# Design review of a minibinder against a Gemmata phage ABA sandwich domain

The target was the phage ABA sandwich domain-containing protein from Gemmata, of which this sequence may be one domain: MTPLAQTALDFARECLKWRKAEFSGTSHTELMWFNAPGGIRFLRFGDLSAVMSAVREWCDRTGCRIEMHYSPDQNGFGVLCEGVDTWDADPCHALLEACVEASRKLKIA

Starting binder: MDYEEFRRKHDAAKTDDEAIDVIAEFMKELKRIEREQGGYTEEEERQLYEAAEAANKLPNPDAAYKVFDKLFPQ

The two are predicted to dock like this:
Amino acid sequence: MTPLAQTALDFARECLKWRKAEFSGTSHTELMWFNAPGGIRFLRFGDLSAVMSAVREWCDRTGCRIEMHYSPDQNGFGVLCEGVDTWDADPCHALLEACVEASRKLKIA
Amino acid sequence: MDYEEFRRKHDAAKTDDEAIDVIAEFMKELKRIEREQGGYTEEEERQLYEAAEAANKLPNPDAAYKVFDKLFPQ
Repeated sequence: MTPLAQTALDFARECLKWRKAEFSGTSHTELMWFNAPGGIRFLRFGDLSAVMSAVREWCDRTGCRIEMHYSPDQNGFGVLCEGVDTWDADPCHALLEACVEASRKLKIA
Repeated sequence: MDYEEFRRKHDAAKTDDEAIDVIAEFMKELKRIEREQGGYTEEEERQLYEAAEAANKLPNPDAAYKVFDKLFPQ
């Protein structure tokens, strides 16, 4: 499992509170399957639109604010969330990691 | 089970348990296809989302969980 895939799993479980998560990817797929409140859900964790939608859901529920910026000096994306500052060349990873770390820092239930 | 057969059997299902079995069988096939070819085409992914939504919309509030448990028994 790649670092991004592990971060996406942590985000779904810890931030979204999706109870049972299975990663069925066997190659280059970035699609996870979840047993979530309201039924079967998916997260295409390498798709920025999908990631932003999932992050928005978490922010709406928790009231956390999130900001992302691109820095040409660092050739990557920085994300700020509740005092957590993450960076990654992949904006999906930066976003998901910031949410996970903020959730852990704030002990959000 | 292919997509046309899924559509027909799901539309013909008379109980939630019948629908659960049909949806789970089709989603198992899509899971196998993803494993074999390393991903989904756009059409296959659309069909997967359609099947999941069908499970989520069943009147039995546990139906989608039962489908999921058939897909990932543990």

All structures and effects described here come from computational predictions of the interface, not from measurements.

## Helices 3 and 4 against the target's strands

The first candidate carried F68W in binder helix 4, where the phenylalanine lay against target K20, E22, W33, F34, N35 and I40. The mutation was predicted to stabilize the complex and was carried forward. Tryptophan kept all of these partners except I40. Since it gained no new ones, the benefit probably came from its larger ring covering the same patch more fully.

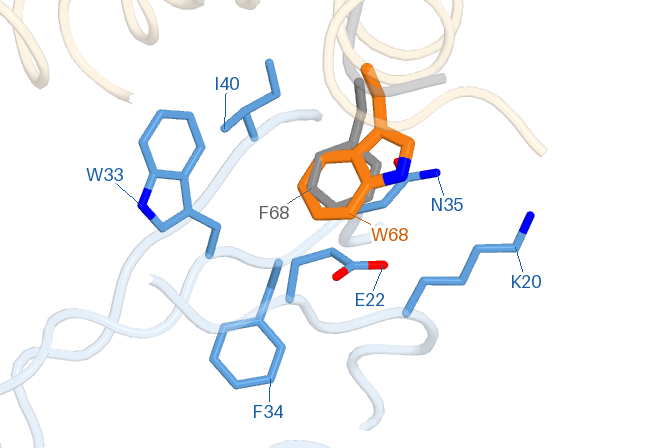
F68W near target K20, E22, W33, F34, N35 and I40, with the old side chain in gray, the new one in orange and target residues in blue. Here and below, any dashes link polar atoms that lie close in one sampled model; a bond that most other predictions lack is treated as absent in the text.

In binder helix 3, A55D replaced an alanine that only grazed target I40. This candidate came out far behind in the prediction and was dropped. It could not be placed reliably on the target, so there were no new contacts to read. A larger, charged group may be hard to accommodate beside the nonpolar I40.

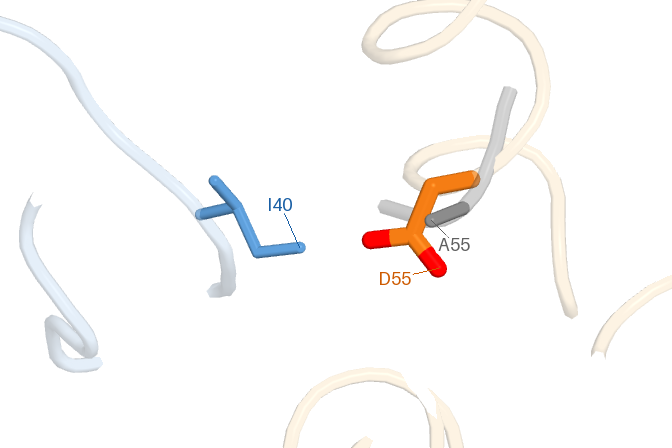
A55D beside target I40, with the variant laid onto the earlier design's pose.

Y65L changed a helix 4 tyrosine that hydrogen-bonded to target R19 and rested on N35. Predicted affinity was essentially unchanged, and the tyrosine stayed. Leucine lost the hydrogen bond and hardly reached N35, which suggests that neither interaction contributed much.

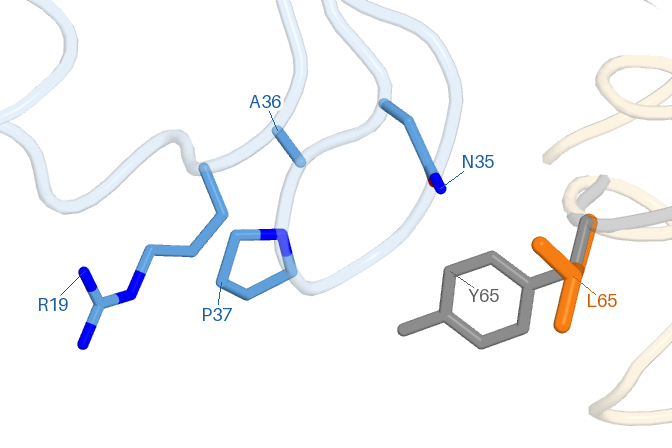
Y65L with target R19, N35, A36 and P37.

E45V exchanged a helix 3 glutamate that formed a salt bridge with target R44. The mutation was expected to enhance affinity, and it joined F68W in the best design so far. Valine packed against R44, probably using the nonpolar part of the arginine. Farther away, binder E34 gained packing and a hydrogen bond with target S27, and binder G38 formed a backbone-to-backbone hydrogen bond with target H28, while binder Y40 left target L31. The gain may therefore reflect a shift in how the binder sat as well as local packing.

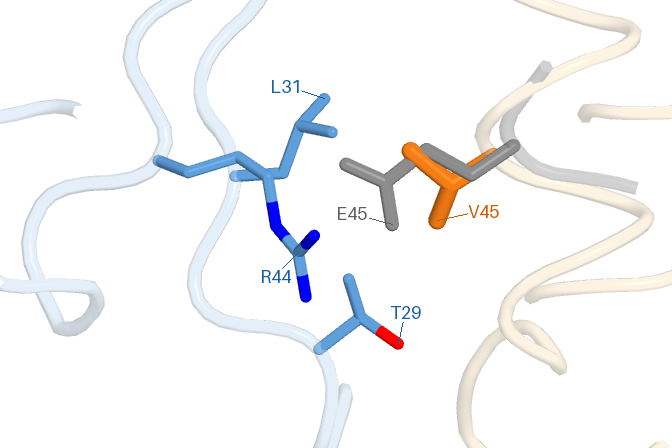
E45V with target T29, L31 and R44.

W68A reduced to a methyl group the binder side chain that covered target K20, E22, W33, F34 and N35. Binding was predicted to diminish sharply, so the tryptophan was retained. Alanine reached only N35, and the binder's links to target S27 and H28 disappeared. New contacts from binder Y40 to target L31 and binder Y65 to target P37 apparently could not replace the broad aromatic surface.

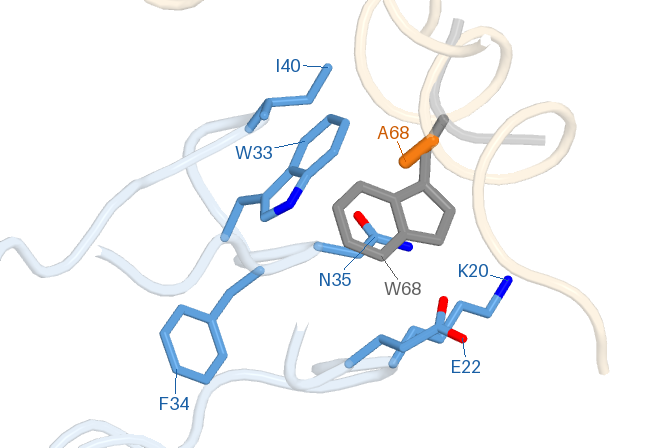
W68A with target K20, E22, W33, F34, N35 and I40.

## Helix 2 and the target's S24–T29 loop

E34F put an aromatic ring in place of the binder glutamate that touched and hydrogen-bonded to target S27. The candidate came out behind in the prediction and was set aside. Phenylalanine lay against target S24, G25 and T26 instead, while binder G38 lost its bond to target H28 and binder Y40 lost its packing and backbone hydrogen bond with target T29. This polar loop seemed better served by hydrogen bonds than by added nonpolar bulk.

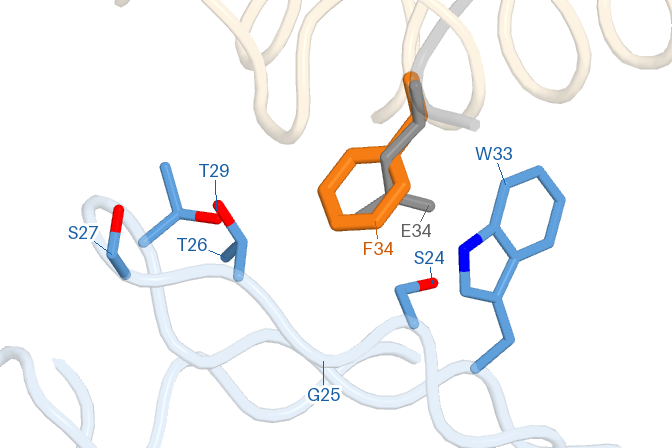
E34F with target S24, G25, T26, S27, T29 and W33.

## The patches around target N35 and R44

With W68H, a smaller, more polar ring replaced the binder tryptophan spanning target K20, E22, W33, F34 and N35. This was expected to reduce affinity greatly and was not kept. Histidine contacted K20 and N35 and hydrogen-bonded to the K20 backbone, and binder D69 gained a salt bridge to the same lysine. However, position 68 no longer reached E22, W33 or F34, binder K31 left target W33, and binder E34 left target S27. Added polar bonds appeared to be a poor trade for a wide aromatic face.

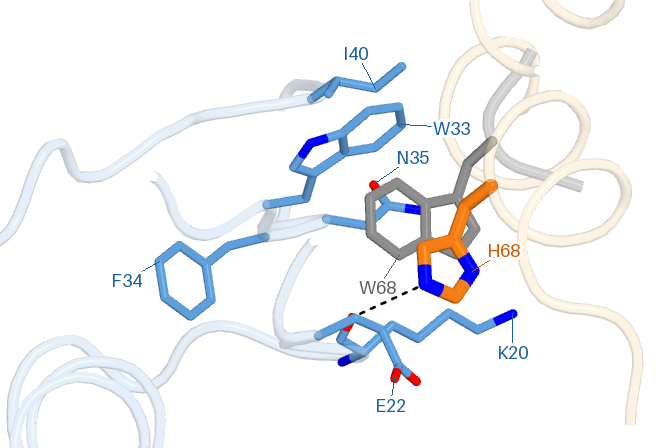
W68H with target K20, E22, W33, F34, N35 and I40.

V45G removed the binder side chain that leaned on target R44. The prediction put this candidate far behind, and valine remained. Glycine scarcely met R44, and the bonds to target S27 and H28 were lost as binder E34 moved to target S24. Lost packing and glycine's tendency to loosen a helix may both have contributed.

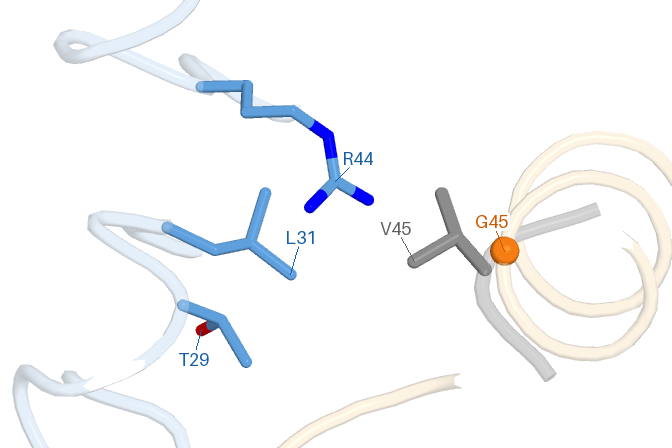
V45G with target T29, L31 and R44.

## The nonpolar face around target W33

L48I altered the branching of a helix 3 leucine in contact with target L31, W33 and F42. It came out about level with the best design so far in the prediction and was not adopted. Isoleucine held W33 and F42 but released L31. Binder Y40 and Y49 both picked up that target residue, which may have offset the loss.

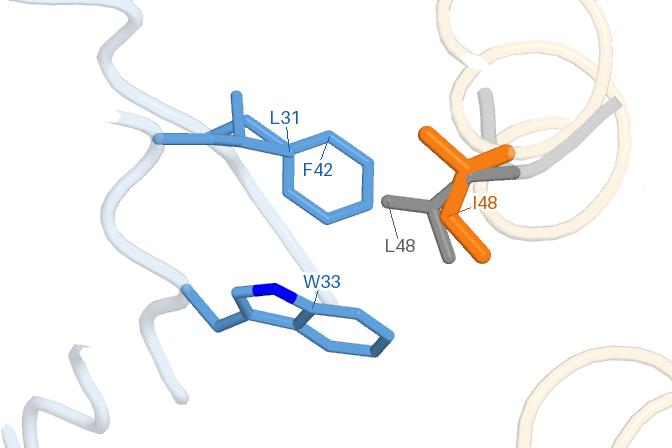
L48I with target L31, W33 and F42.

The same leucine, on target L31, W33 and F42, was next lengthened by L48M. This mutation was predicted to destabilize the complex and was discarded. Methionine kept the same partners and binder M27 gained target F42, but binder E34 separated from target S27. The local contacts did not explain the result, though a flexible chain may fit here less snugly than branched leucine or isoleucine.

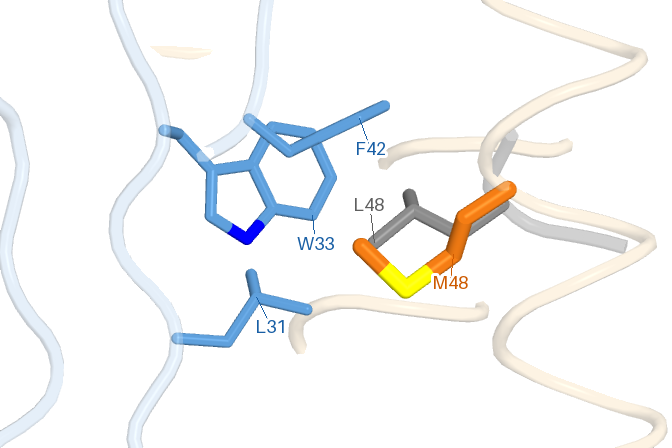
L48M with target L31, W33 and F42.

In helix 2, M27I replaced a methionine that reached both target W33 and I40. Affinity was expected to fall, so methionine stayed. Isoleucine touched only W33, while binder L48 lost target L31 and binder L71 lost target W33. The shorter, branched side chain probably could not span the gap to I40 and disturbed its neighbors' packing.

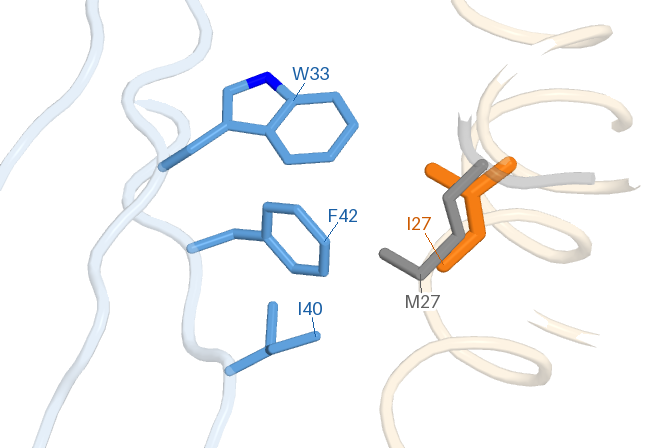
M27I with target W33, I40 and F42.

## The binder's loops and the contact with target F42

G38S added a side chain to the binder loop glycine whose backbone hydrogen-bonded to that of target H28. The mutation was predicted to diminish binding and was left out. Serine only brushed target T26 and H28, the backbone bond was gone, and binder E34 lost target S27. Glycine may allow a loop shape or a close approach that serine hinders.

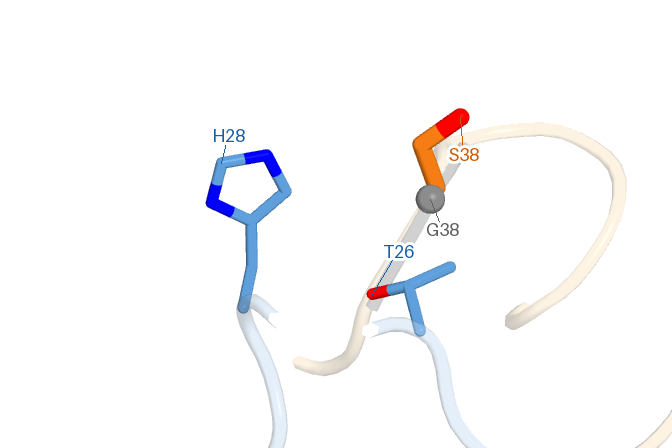
G38S with target T26 and H28.

Y49W enlarged the helix 3 aromatic residue lying on target F42 and R44. In the prediction it fell behind the best design so far, which kept its tyrosine. Tryptophan retained both partners and added target L31, as did binder Y40, but the hydrogen bonds to target S27 and H28 were lost. The bigger ring may have nudged the binder away from that loop.

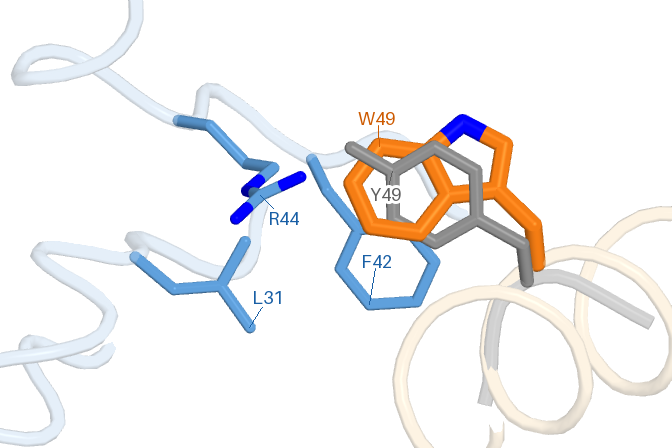
Y49W with target L31, F42 and R44.

Near the binder's C terminus, F72M changed a loop phenylalanine that sat against target E22 and W33. A less stable complex was predicted, and the mutation was not carried forward. Methionine kept only E22, and binder W68 lost its own contact with that glutamate. The phenyl ring probably both covered W33 and helped position the nearby binder tryptophan.

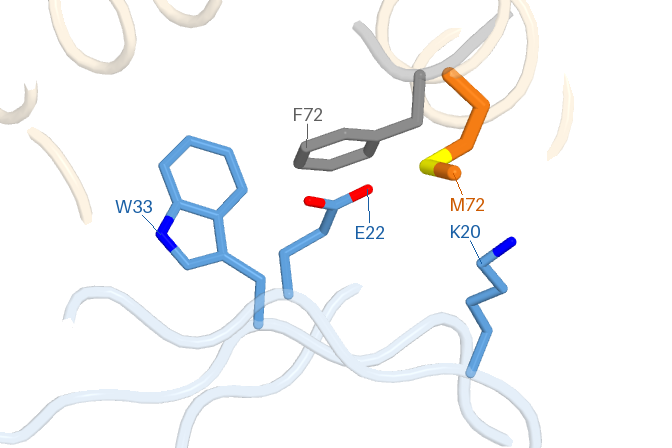
F72M with target K20, E22 and W33.

## Helix 3 along the target's I40–R44 strand

A55K introduced a long, positive side chain at a binder alanine that had no consistent target contact in the best design so far. The change was expected to reduce affinity severely and was rejected. No dependable bound arrangement emerged. With aspartate and lysine faring alike, the likely problem was added size or charge of either sign, although an effect on the binder's own fold was also possible.

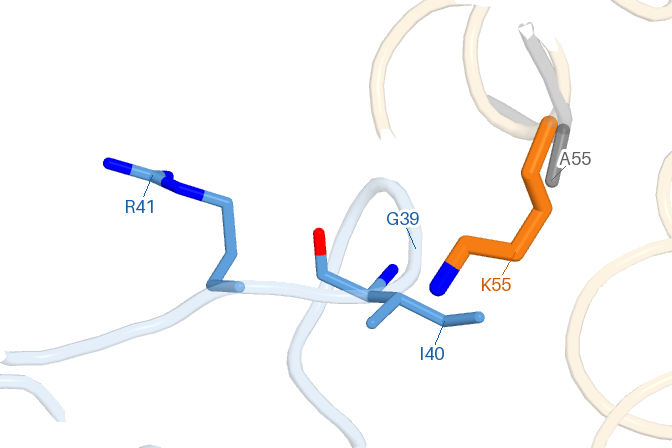
A55K near target G39, I40 and R41, with the variant laid onto the earlier design's pose.

One helical turn away, A52F replaced an alanine nestled against target I40 and F42. It was predicted to destabilize the complex strongly, and alanine was retained. Phenylalanine contacted target W33 and R41 as well as I40 and F42, and binder W68 gained target I40, yet the hydrogen bonds to target S27 and H28 broke. The ring probably acted as a wedge where the helix needed to lie close to the strand.

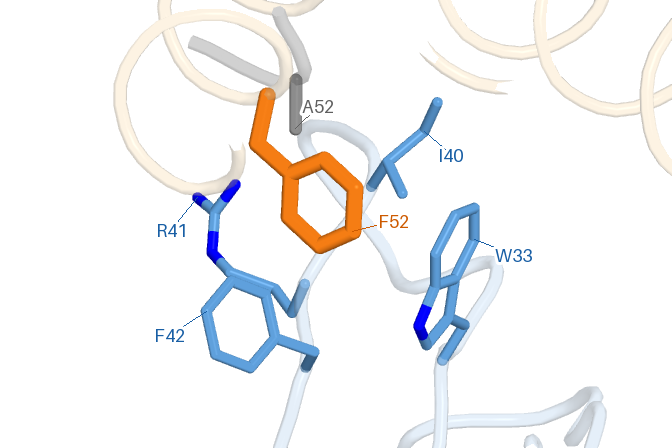
A52F with target W33, I40, R41 and F42.

Y49R substituted arginine for the binder tyrosine resting on target F42 and R44. This candidate came out far behind in the prediction and went no further. Arginine kept F42 but not R44. The links to target S27 and H28 also vanished, while binder E34 met target G25 and binder Y40 met target L31. Repulsion from the positive R44, together with loss of the ring, could explain why arginine fared worse than tryptophan.

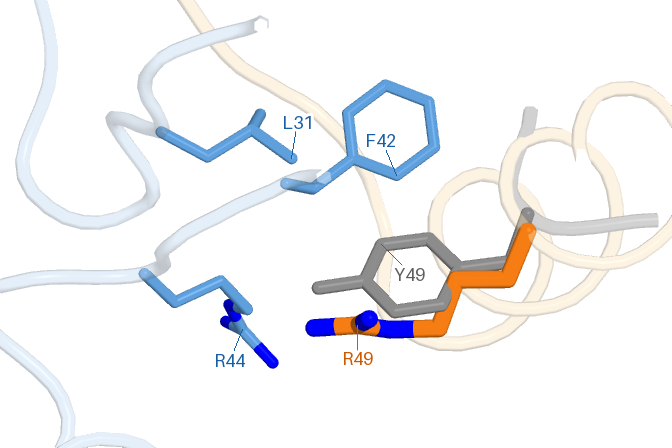
Y49R with target L31, F42 and R44.

## The binder's C-terminal loop

F72V placed a short, branched side chain where phenylalanine contacted target E22 and W33. Binding was predicted to diminish, and phenylalanine stayed. Valine made no lasting contact with the target. Binder W68 gained target I40, but binder G38 lost its bond to target H28. As with methionine, nonpolar character alone seemed insufficient without a ring that reached W33.

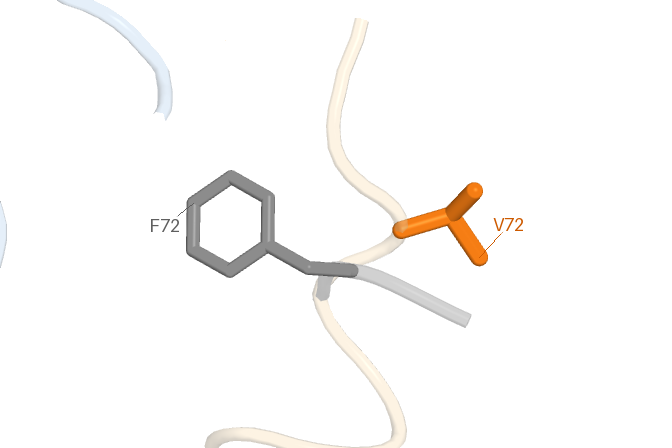
F72V with the old binder laid onto the new pose and no target residue close enough to be drawn.

## The complete interface

The best design overall combined F68W and E45V. It came out far ahead of the starting binder in the prediction, with a confidently modelled interface.

Final binder: MDYEEFRRKHDAAKTDDEAIDVIAEFMKELKRIEREQGGYTEEEVRQLYEAAEAANKLPNPDAAYKVWDKLFPQ

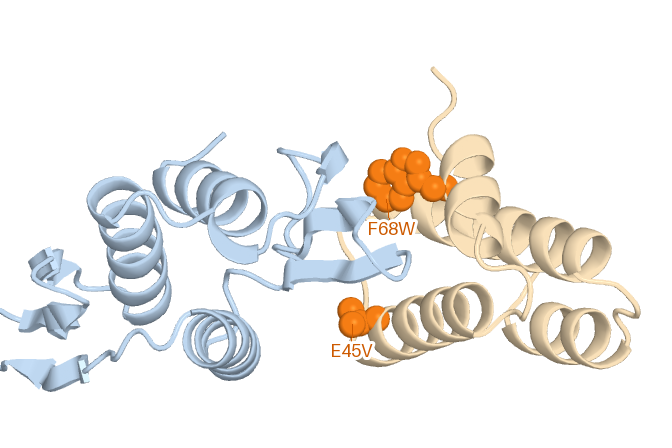
The final complex, with the target in pale blue, the binder in pale orange and the side chains from E45V and F68W as orange spheres.

The predictions favored a binder that covers the target's strands around W33, I40 and F42 with well-fitted nonpolar side chains. Binder position 68 called for a broad aromatic ring, with tryptophan ahead of phenylalanine and far ahead of histidine or alanine. Phenylalanine at 72 and methionine at 27 extended the coverage of target W33. Position 48 accepted leucine or isoleucine better than methionine, while 65 tolerated leucine in place of tyrosine.

Near target R44, the predictions preferred valine at binder position 45 to glutamate or glycine, and tyrosine at 49 to tryptophan or arginine. That target arginine still had a salt bridge in the final model, supplied by binder E42. At the target's S27–T29 stretch, the favored arrangement was a set of hydrogen bonds from binder E34 and the backbones of binder G38 and Y40. The bonds to target S27 and H28 were often lost in candidates that fell behind, even when the mutation lay elsewhere.

The largest predicted penalties marked what to avoid in the binder: bulk at 52, charged replacements for the alanine at 55, glycine at 45, arginine at 49, and a small or polar side chain at 68. Overall, the predictions favored keeping the alanines of helix 3 and the hydrogen bonds to the target's loop over reaching additional target residues.